The target is a deazaflavin-dependent oxidoreductase of the nitroreductase family, from Actinomycetes.

Target sequence: MAQDDWVVKQLQKIDAAGTTAAATVMDRPIVVTLQKGAKTGELRRVPLMRVEHEGSYAAVASKGGAPKDPVWYNNLIAHPDIEVMDGTQTHPVRARLLDPESEEYGLWWARSVEAYPEYAKYQEKTSRKIPVFVLEPR

Starting minibinder: SKEALALIEAVLQSPEFQELANNLDTDGLVEMLTSRYSDEELEEMMKALEDADYFSEESAFLYSALKEWAERKAAQ

Predicted structure:
Amino acid sequence: MAQDDWVVKQLQKIDAAGTTAAATVMDRPIVVTLQKGAKTGELRRVPLMRVEHEGSYAAVASKGGAPKDPVWYNNLIAHPDIEVMDGTQTHPVRARLLDPESEEYGLWWARSVEAYPEYAKYQEKTSRKIPVFVLEPR
Amino acid sequence: SKEALALIEAVLQSPEFQELANNLDTDGLVEMLTSRYSDEELEEMMKALEDADYFSEESAFLYSALKEWAERKAAQ
Repeated sequence: MAQDDWVVKQLQKIDAAGTTAAATVMDRPIVVTLQKGAKTGELRRVPLMRVEHEGSYAAVASKGGAPKDPVWYNNLIAHPDIEVMDGTQTHPVRARLLDPESEEYGLWWARSVEAYPEYAKYQEKTSRKIPVFVLEPR
Repeated sequence: SKEALALIEAVLQSPEFQELANNLDTDGLVEMLTSRYSDEELEEMMKALEDADYFSEESAFLYSALKEWAERKAAQ
């Protein structure tokens, strides 16, 4: 399982500076989730668009509107106790998959689209209801 | 495939892609892709991204443009 070379360079910038502020995606801030592989348990760093509200974050499993979820969806299902690096700080959080028909999903989807409008376009390109996890402080 | 991954990397590293992505210019990216790559190469890139375990938000934007191209082609 290989990450984009671009992701490796992003993580190198963050590591050198000690802050996620050192890297942006499409001029937007990011966070780095520290996940465990669903099958292997190996630690994986997964950068995501920063979608934050009152100390909780969204992890939006859009994969650009592709027909299948990103593999890290399975990581969060199997190993929901993770960490999020945001700025200079790393916080323990627990991932909780939102019911796509719930009011809470609607609120977090709106926050996600506000942070990165392309999520709305990605949703139009797939019949899959794009999963959203909330990453809550633990 | 190794060839499709190399094409994707070349696009993601290009300064033209970075400018288009920063402006969220999907139409411009579709034009860039069709001017530089054959239909077969674009299909291979799209499939490689669909099959990838994980890809960056920039790769997601590229995939969205490839999907847009494919939808336009199917509508012709």

All structures and binding changes described here are computed predictions, and none was checked by experiment.

The first variant puts glutamine in place of the binder's Asp53 and asparagine in place of Glu57. Asp53, in a loop, makes a backbone hydrogen bond with target Val71, while Glu57, on helix 5, lies against target Val25 and Met49. Predicted binding is greatly reduced, and the starting sequence remains the working design. No reliable bound structure emerges, so neither swap can be singled out.

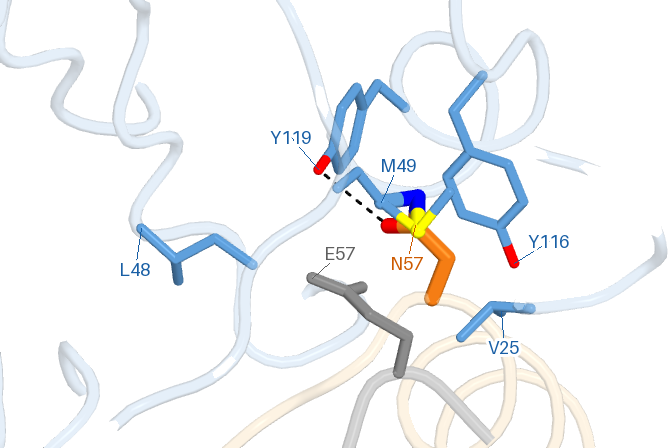
Asparagine in place of Glu57, with the old side chain gray, the new one orange, and target residues including Val25, Leu48 and Met49 blue. Here and below, any dashes link polar atoms that lie close in one sampled model; the discussion ignores those that don't recur across predictions.

Next comes aspartate in place of Phe55, a loop residue resting on target Lys63. The calculation favors this variant, which becomes the working design. Asp55 forms a salt bridge with target Arg44 and touches Trp72, although the binder's Asp53 loses its backbone bond. With arginine and lysine nearby, an acid probably suits this spot better than an aromatic ring.

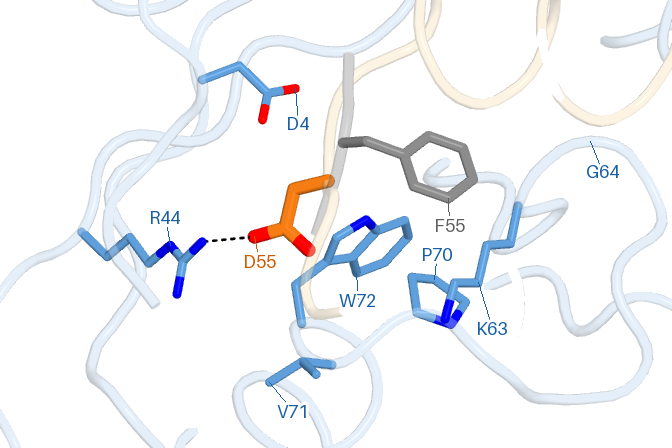
Aspartate in place of Phe55, with target Arg44, Lys63 and Trp72.

Aspartate in place of Glu68 shortens a helix 5 side chain that pairs with target Lys125. Predicted binding is essentially unchanged, and the swap is not kept. The salt bridge survives, and Lys125 trades its link to the binder's Glu71 for one to Ser64. Either acid seems to serve.

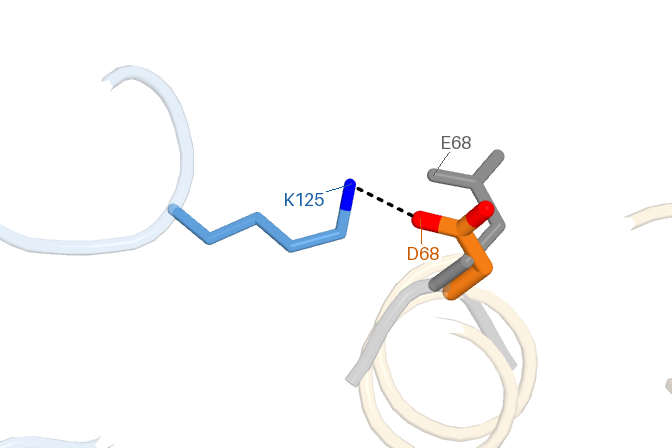
Aspartate in place of Glu68, with target Lys125.

Arginine in place of Glu9, isoleucine in place of Glu57 and aspartate in place of Glu68 are tried together. Glu9, on helix 1, sits near the like charges of target Asp4 and Asp5. Glu57 touches target Val25 and Met49 and hydrogen bonds to Tyr119, while Glu68 pairs with Lys125.

This variant is a better predicted binder, and all three swaps are carried forward. Arg9 forms a salt bridge with target Asp5, and Ile57 nestles among target Val25, Met26, Leu48 and Met49, though the binder's Asp55 loses its salt bridge. Since Asp68 alone made little difference, the gain probably comes from relieved repulsion, better hydrophobic packing, or both.

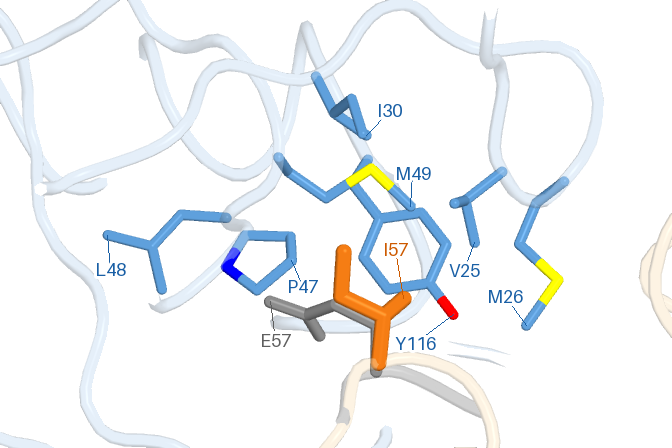
Isoleucine in place of Glu57, with target Val25, Met26, Leu48 and Met49.

Another variant has histidine in place of Ala21, phenylalanine in place of Leu24 and tryptophan in place of Phe61. All three original residues lean on target Met26, and the latter two also on Glu118. By the model, it is less likely to bind and is dropped. His21 hydrogen bonds to target Tyr116, Trp61 bonds to Glu118, and Phe24 reaches Arg28 and Pro117. These added contacts do not explain the loss, though crowding is possible.

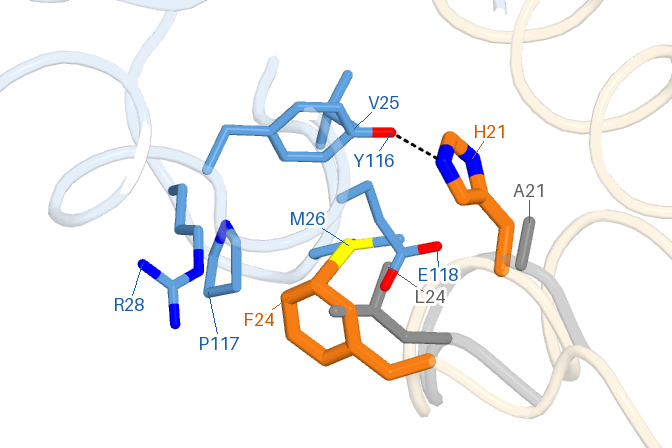
Phenylalanine in place of Leu24 and histidine in place of Ala21, with target Met26, Tyr116 and Glu118.

Leucine in place of Ala60 enlarges a helix 5 residue touching target Lys63. The calculation disfavors it, so alanine stays. Leu60 meets the same lysine, but the binder's Glu50 loses its backbone bond there and Tyr63 loses contact with target Gly65. The extra bulk may push neighboring residues off this target loop.

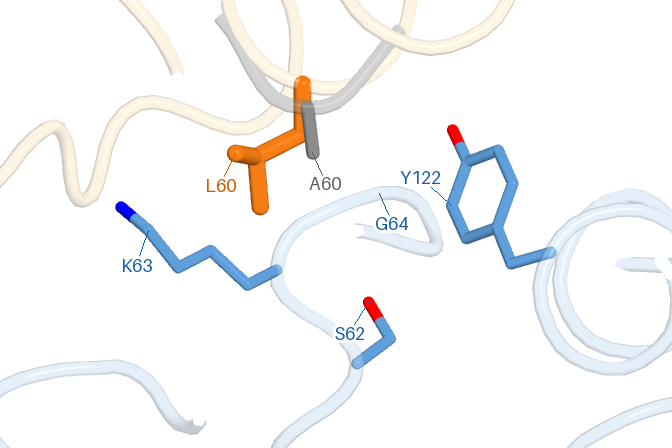
Leucine in place of Ala60, with target Lys63, Gly64 and Tyr122.

With isoleucine in place of Lys67, which lies along target Lys125, predicted binding is about the same, and the working design stands. Ile67 makes the same contact, suggesting that the positive charge matters little here.

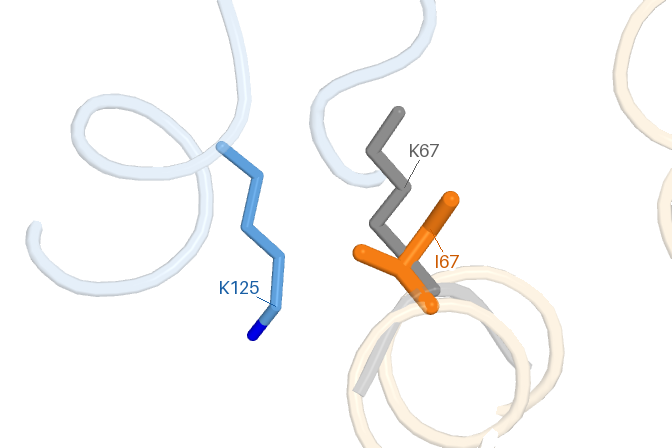
Isoleucine in place of Lys67, with target Lys125.

Serine in place of Arg9 is combined with aspartate in place of Tyr63. Arg9 pairs with target Asp5, and the binder's Tyr63 covers target Gly64, Gly65 and Ala66. The result is a much poorer predicted binder and is set aside. Both new residues only graze the target, and the binder's Glu50 loses its hold on target Lys63 and Pro67. Losing either the salt bridge or the ring's flat packing surface could be responsible.

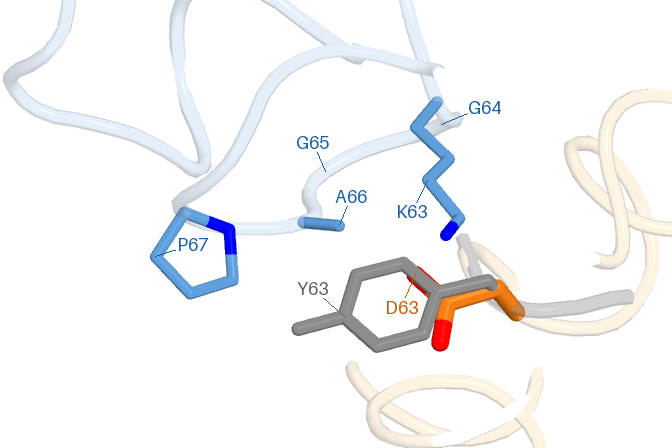
Aspartate in place of Tyr63, with target Gly64, Gly65 and Ala66.

The next variant carries asparagine in place of Gln13, aspartate in place of Tyr54 and glutamate in place of Ile57. Gln13 only brushes target Asp5, Tyr54 has no stable contact, and Ile57 occupies the hydrophobic patch around target Val25. Predicted binding holds level, and nothing is kept. Asn13 hydrogen bonds to target Asp5, Asp54 grazes Met1, and Glu57 gives up Met26 and Leu48 for a bond to Tyr119. Gains and losses may cancel.

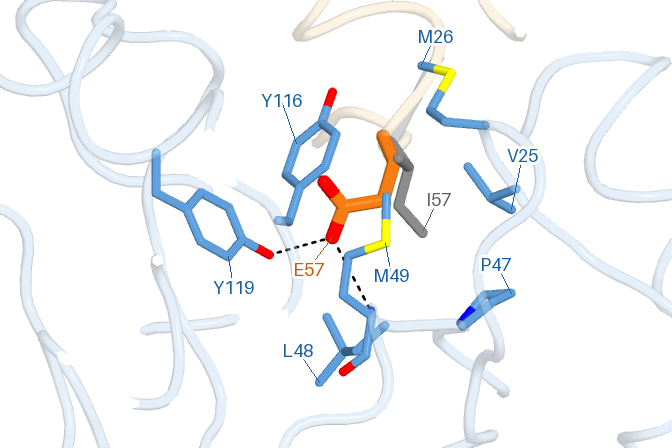
Glutamate in place of Ile57, with target Val25, Met49 and Tyr119.

Phenylalanine in place of Asp55, which now touches target Pro70, restores the starting residue. This is expected to reduce affinity, so aspartate stays. The ring returns to target Lys63, while the binder's Ala60 loses contact with that lysine. Aspartate is thus preferred even without its Arg44 salt bridge, perhaps because it suits the generally positive surroundings.

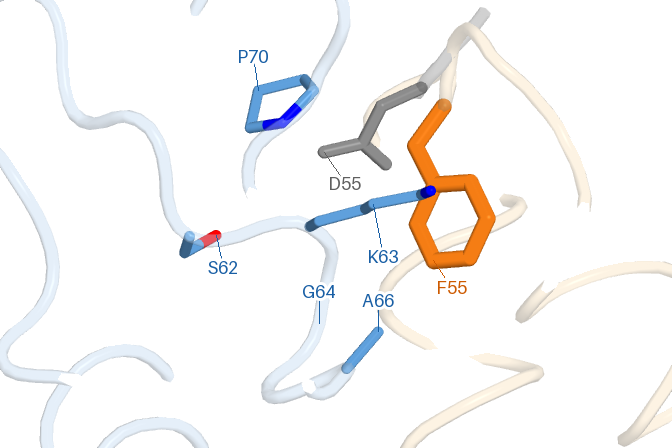
Phenylalanine in place of Asp55, with target Lys63 and Pro70.

Aspartate in place of Tyr54, which still lacks a steady partner, is paired with glycine in place of Ala60, which touches target Lys63. Predicted binding is improved, and this becomes the working design. Both new residues touch the target only lightly, but the binder's Asp53 regains its backbone bond with target Val71, and Asp55 hydrogen bonds to Trp72. Together the smaller residues may let the binder's loop settle more snugly.

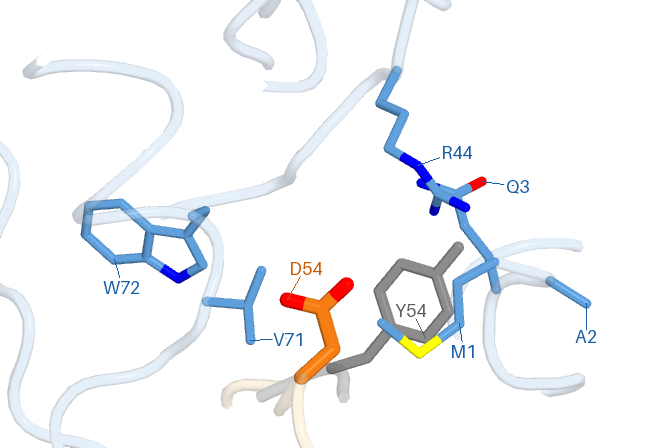
Aspartate in place of Tyr54, with target Met1, Arg44, Val71 and Trp72.

Methionine in place of Glu58 alters a helix 5 residue that touches target Trp6 and Val25 and hydrogen bonds to Gln10. The calculation shows no real preference, so glutamate is retained. Met58 lies against target Trp6 and Met26, and this packing may offset the lost bond.

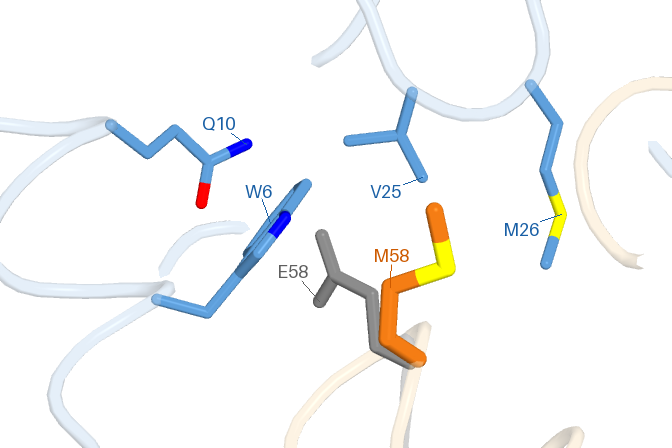
Methionine in place of Glu58, with target Trp6, Gln10 and Met26.

Glutamate in place of Ile57 and alanine in place of Gly60 undo two earlier swaps. Ile57 contacts target Val25, Leu48 and Met49, while Gly60 skims Lys63, Gly64 and Tyr122. This variant is less likely to bind, by the model, and is discarded. Glu57 misses target Leu48, and the binder's hydrogen bonds to Trp72 and Tyr122 disappear. Thinner packing at 57 or the added methyl at 60 could account for the decline.

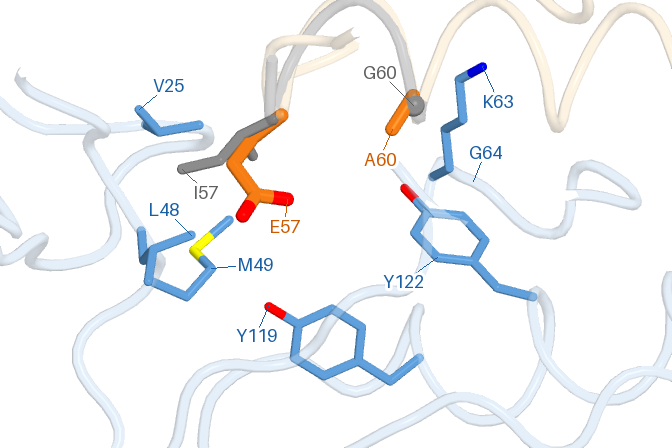
Glutamate in place of Ile57 and alanine in place of Gly60, with target Val25, Leu48, Lys63 and Tyr122.

Histidine in place of Tyr63 is tested with lysine in place of Ser64. Tyr63 covers the target's glycine-rich loop, and Ser64 touches target Tyr122 and hydrogen bonds to Lys125. The calculation strongly disfavors the pair, and neither is adopted. The model finds no convincing placement for the binder. A lysine beside target Lys125 might be repelled, but the smaller ring at 63 could also matter.

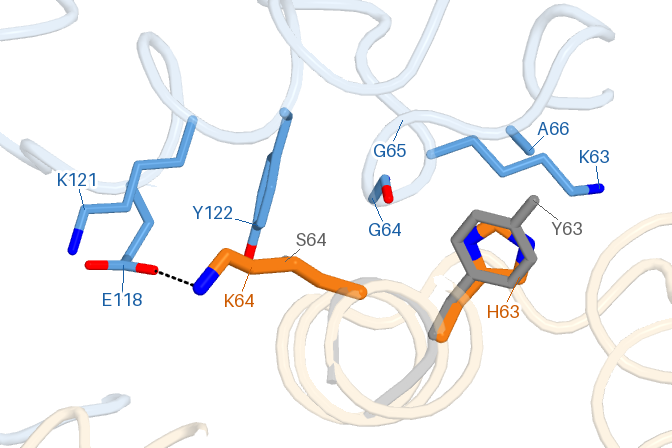
Lysine in place of Ser64 and histidine in place of Tyr63, with target Gly64, Gly65, Lys121 and Tyr122.

Proline in place of Ile57, on the hydrophobic patch, comes with valine in place of Lys67, beside target Lys125. Predicted binding is reduced, and the working design is unchanged. Val67 keeps its contact, but Pro57 falls short of target Leu48, and the binder's Ser64 loses its bond to Lys125. Both new residues may also suit helix 5 less well.

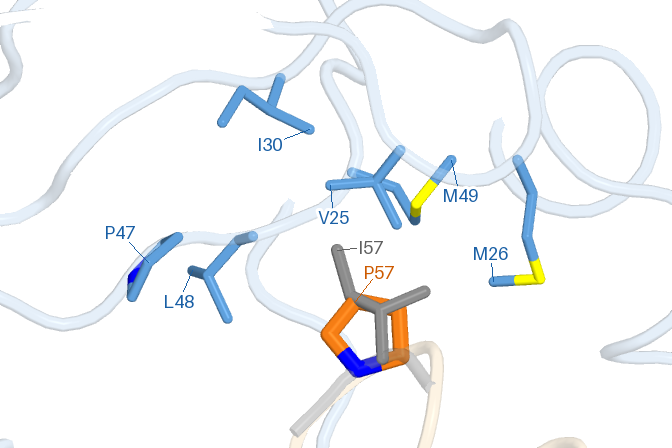
Proline in place of Ile57, with target Val25, Leu48 and Met49.

Leucine in place of Glu58 again changes the residue facing target Trp6, Val25 and Gln10. Expected affinity is about the same, and the swap is not taken up. Leu58 loses the hydrogen bond but adds contact with target Met26. As with methionine, packing appears to compensate.

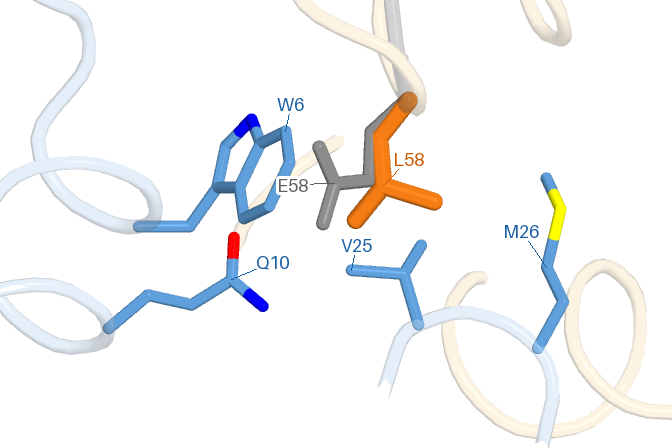
Leucine in place of Glu58, with target Trp6, Val25 and Met26.

Valine in place of Gly60, leucine in place of Tyr63 and glutamine in place of Lys67 change residues facing the target's glycine-rich loop and Lys125. The variant is a poorer predicted binder and is not kept. Val60 presses on target Lys63 and Tyr122, Leu63 shifts to Lys63, and Gln67 bonds to the backbone of Gly65. The binder's hydrogen bonds to target Val71 and Trp72 are lost, suggesting that its own loop is displaced.

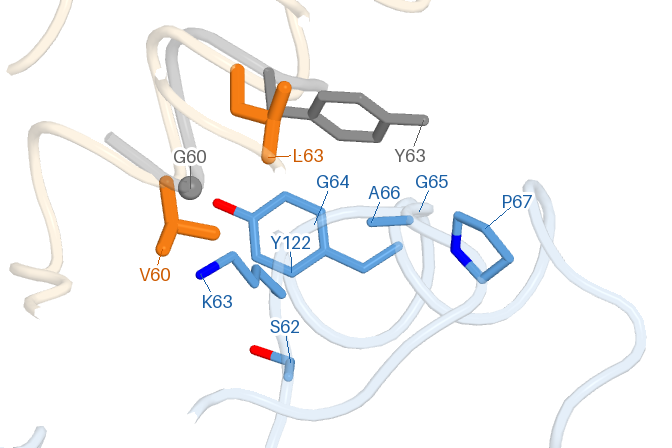
Leucine in place of Tyr63 and valine in place of Gly60, with target Lys63, Gly65 and Tyr122.

Aspartate in place of Ala52, tryptophan in place of Ile57 and glutamate in place of Ser64 are introduced together. Ala52 makes a backbone hydrogen bond to target Lys63, Ile57 sits on the hydrophobic patch, and Ser64 bonds to target Lys125. The swaps are expected to reduce affinity sharply and are dropped. No dependable complex is predicted, leaving the cause open, though all three add bulk at existing contacts.

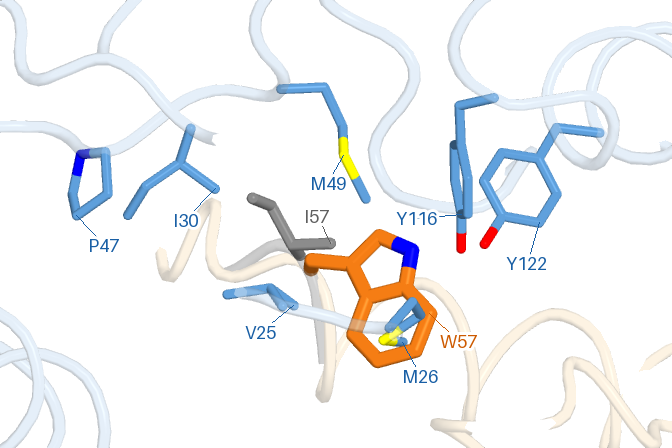
Tryptophan in place of Ile57, laid onto the earlier design's pose, with target Val25, Met26 and Met49.

The best design overall carries Arg9, Asp54, Asp55, Ile57, Gly60 and Asp68. It is a far better predicted binder than the start, with a confidently modelled interface.

Final minibinder: SKEALALIRAVLQSPEFQELANNLDTDGLVEMLTSRYSDEELEEMMKALEDADDDSIESGFLYSALKDWAERKAAQ

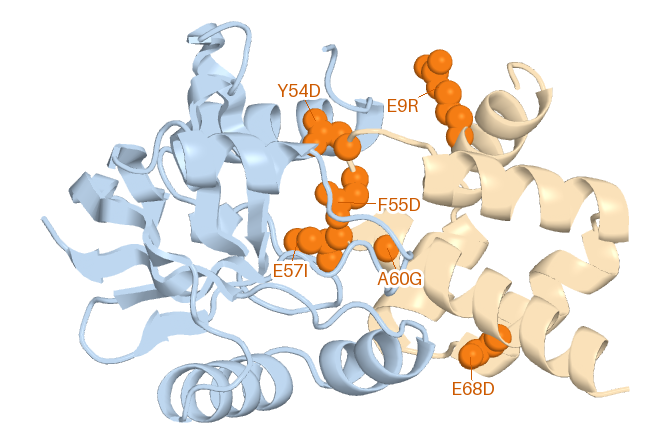
The whole final complex, with the target pale blue, the binder pale orange and the side chains that differ from the start as orange spheres.

Against this target, the predictions favor a binder whose helix 5 and preceding loop fit closely. Aspartate rather than phenylalanine at binder position 55, near target Lys63 and Trp72, is the best-supported choice. Favored combinations also have a medium-sized hydrophobic residue at 57 for target Val25, Leu48 and Met49, a positive residue at 9 for Asp5, aspartate at 54, and a very small residue at 60.

Every variant replacing the binder's Tyr63 or Ser64 is disfavored, though neither was changed alone, so the ring on the target's glycine-rich loop and the small hydrogen bonder beside Lys125 are best kept. Position 68 accepts either acid, 58 accepts leucine or methionine, and 67 tolerates isoleucine. The predictions argue against bulk at 60, combinations with proline or tryptophan at 57, and enlarging 21, 24 and 61 together around target Met26.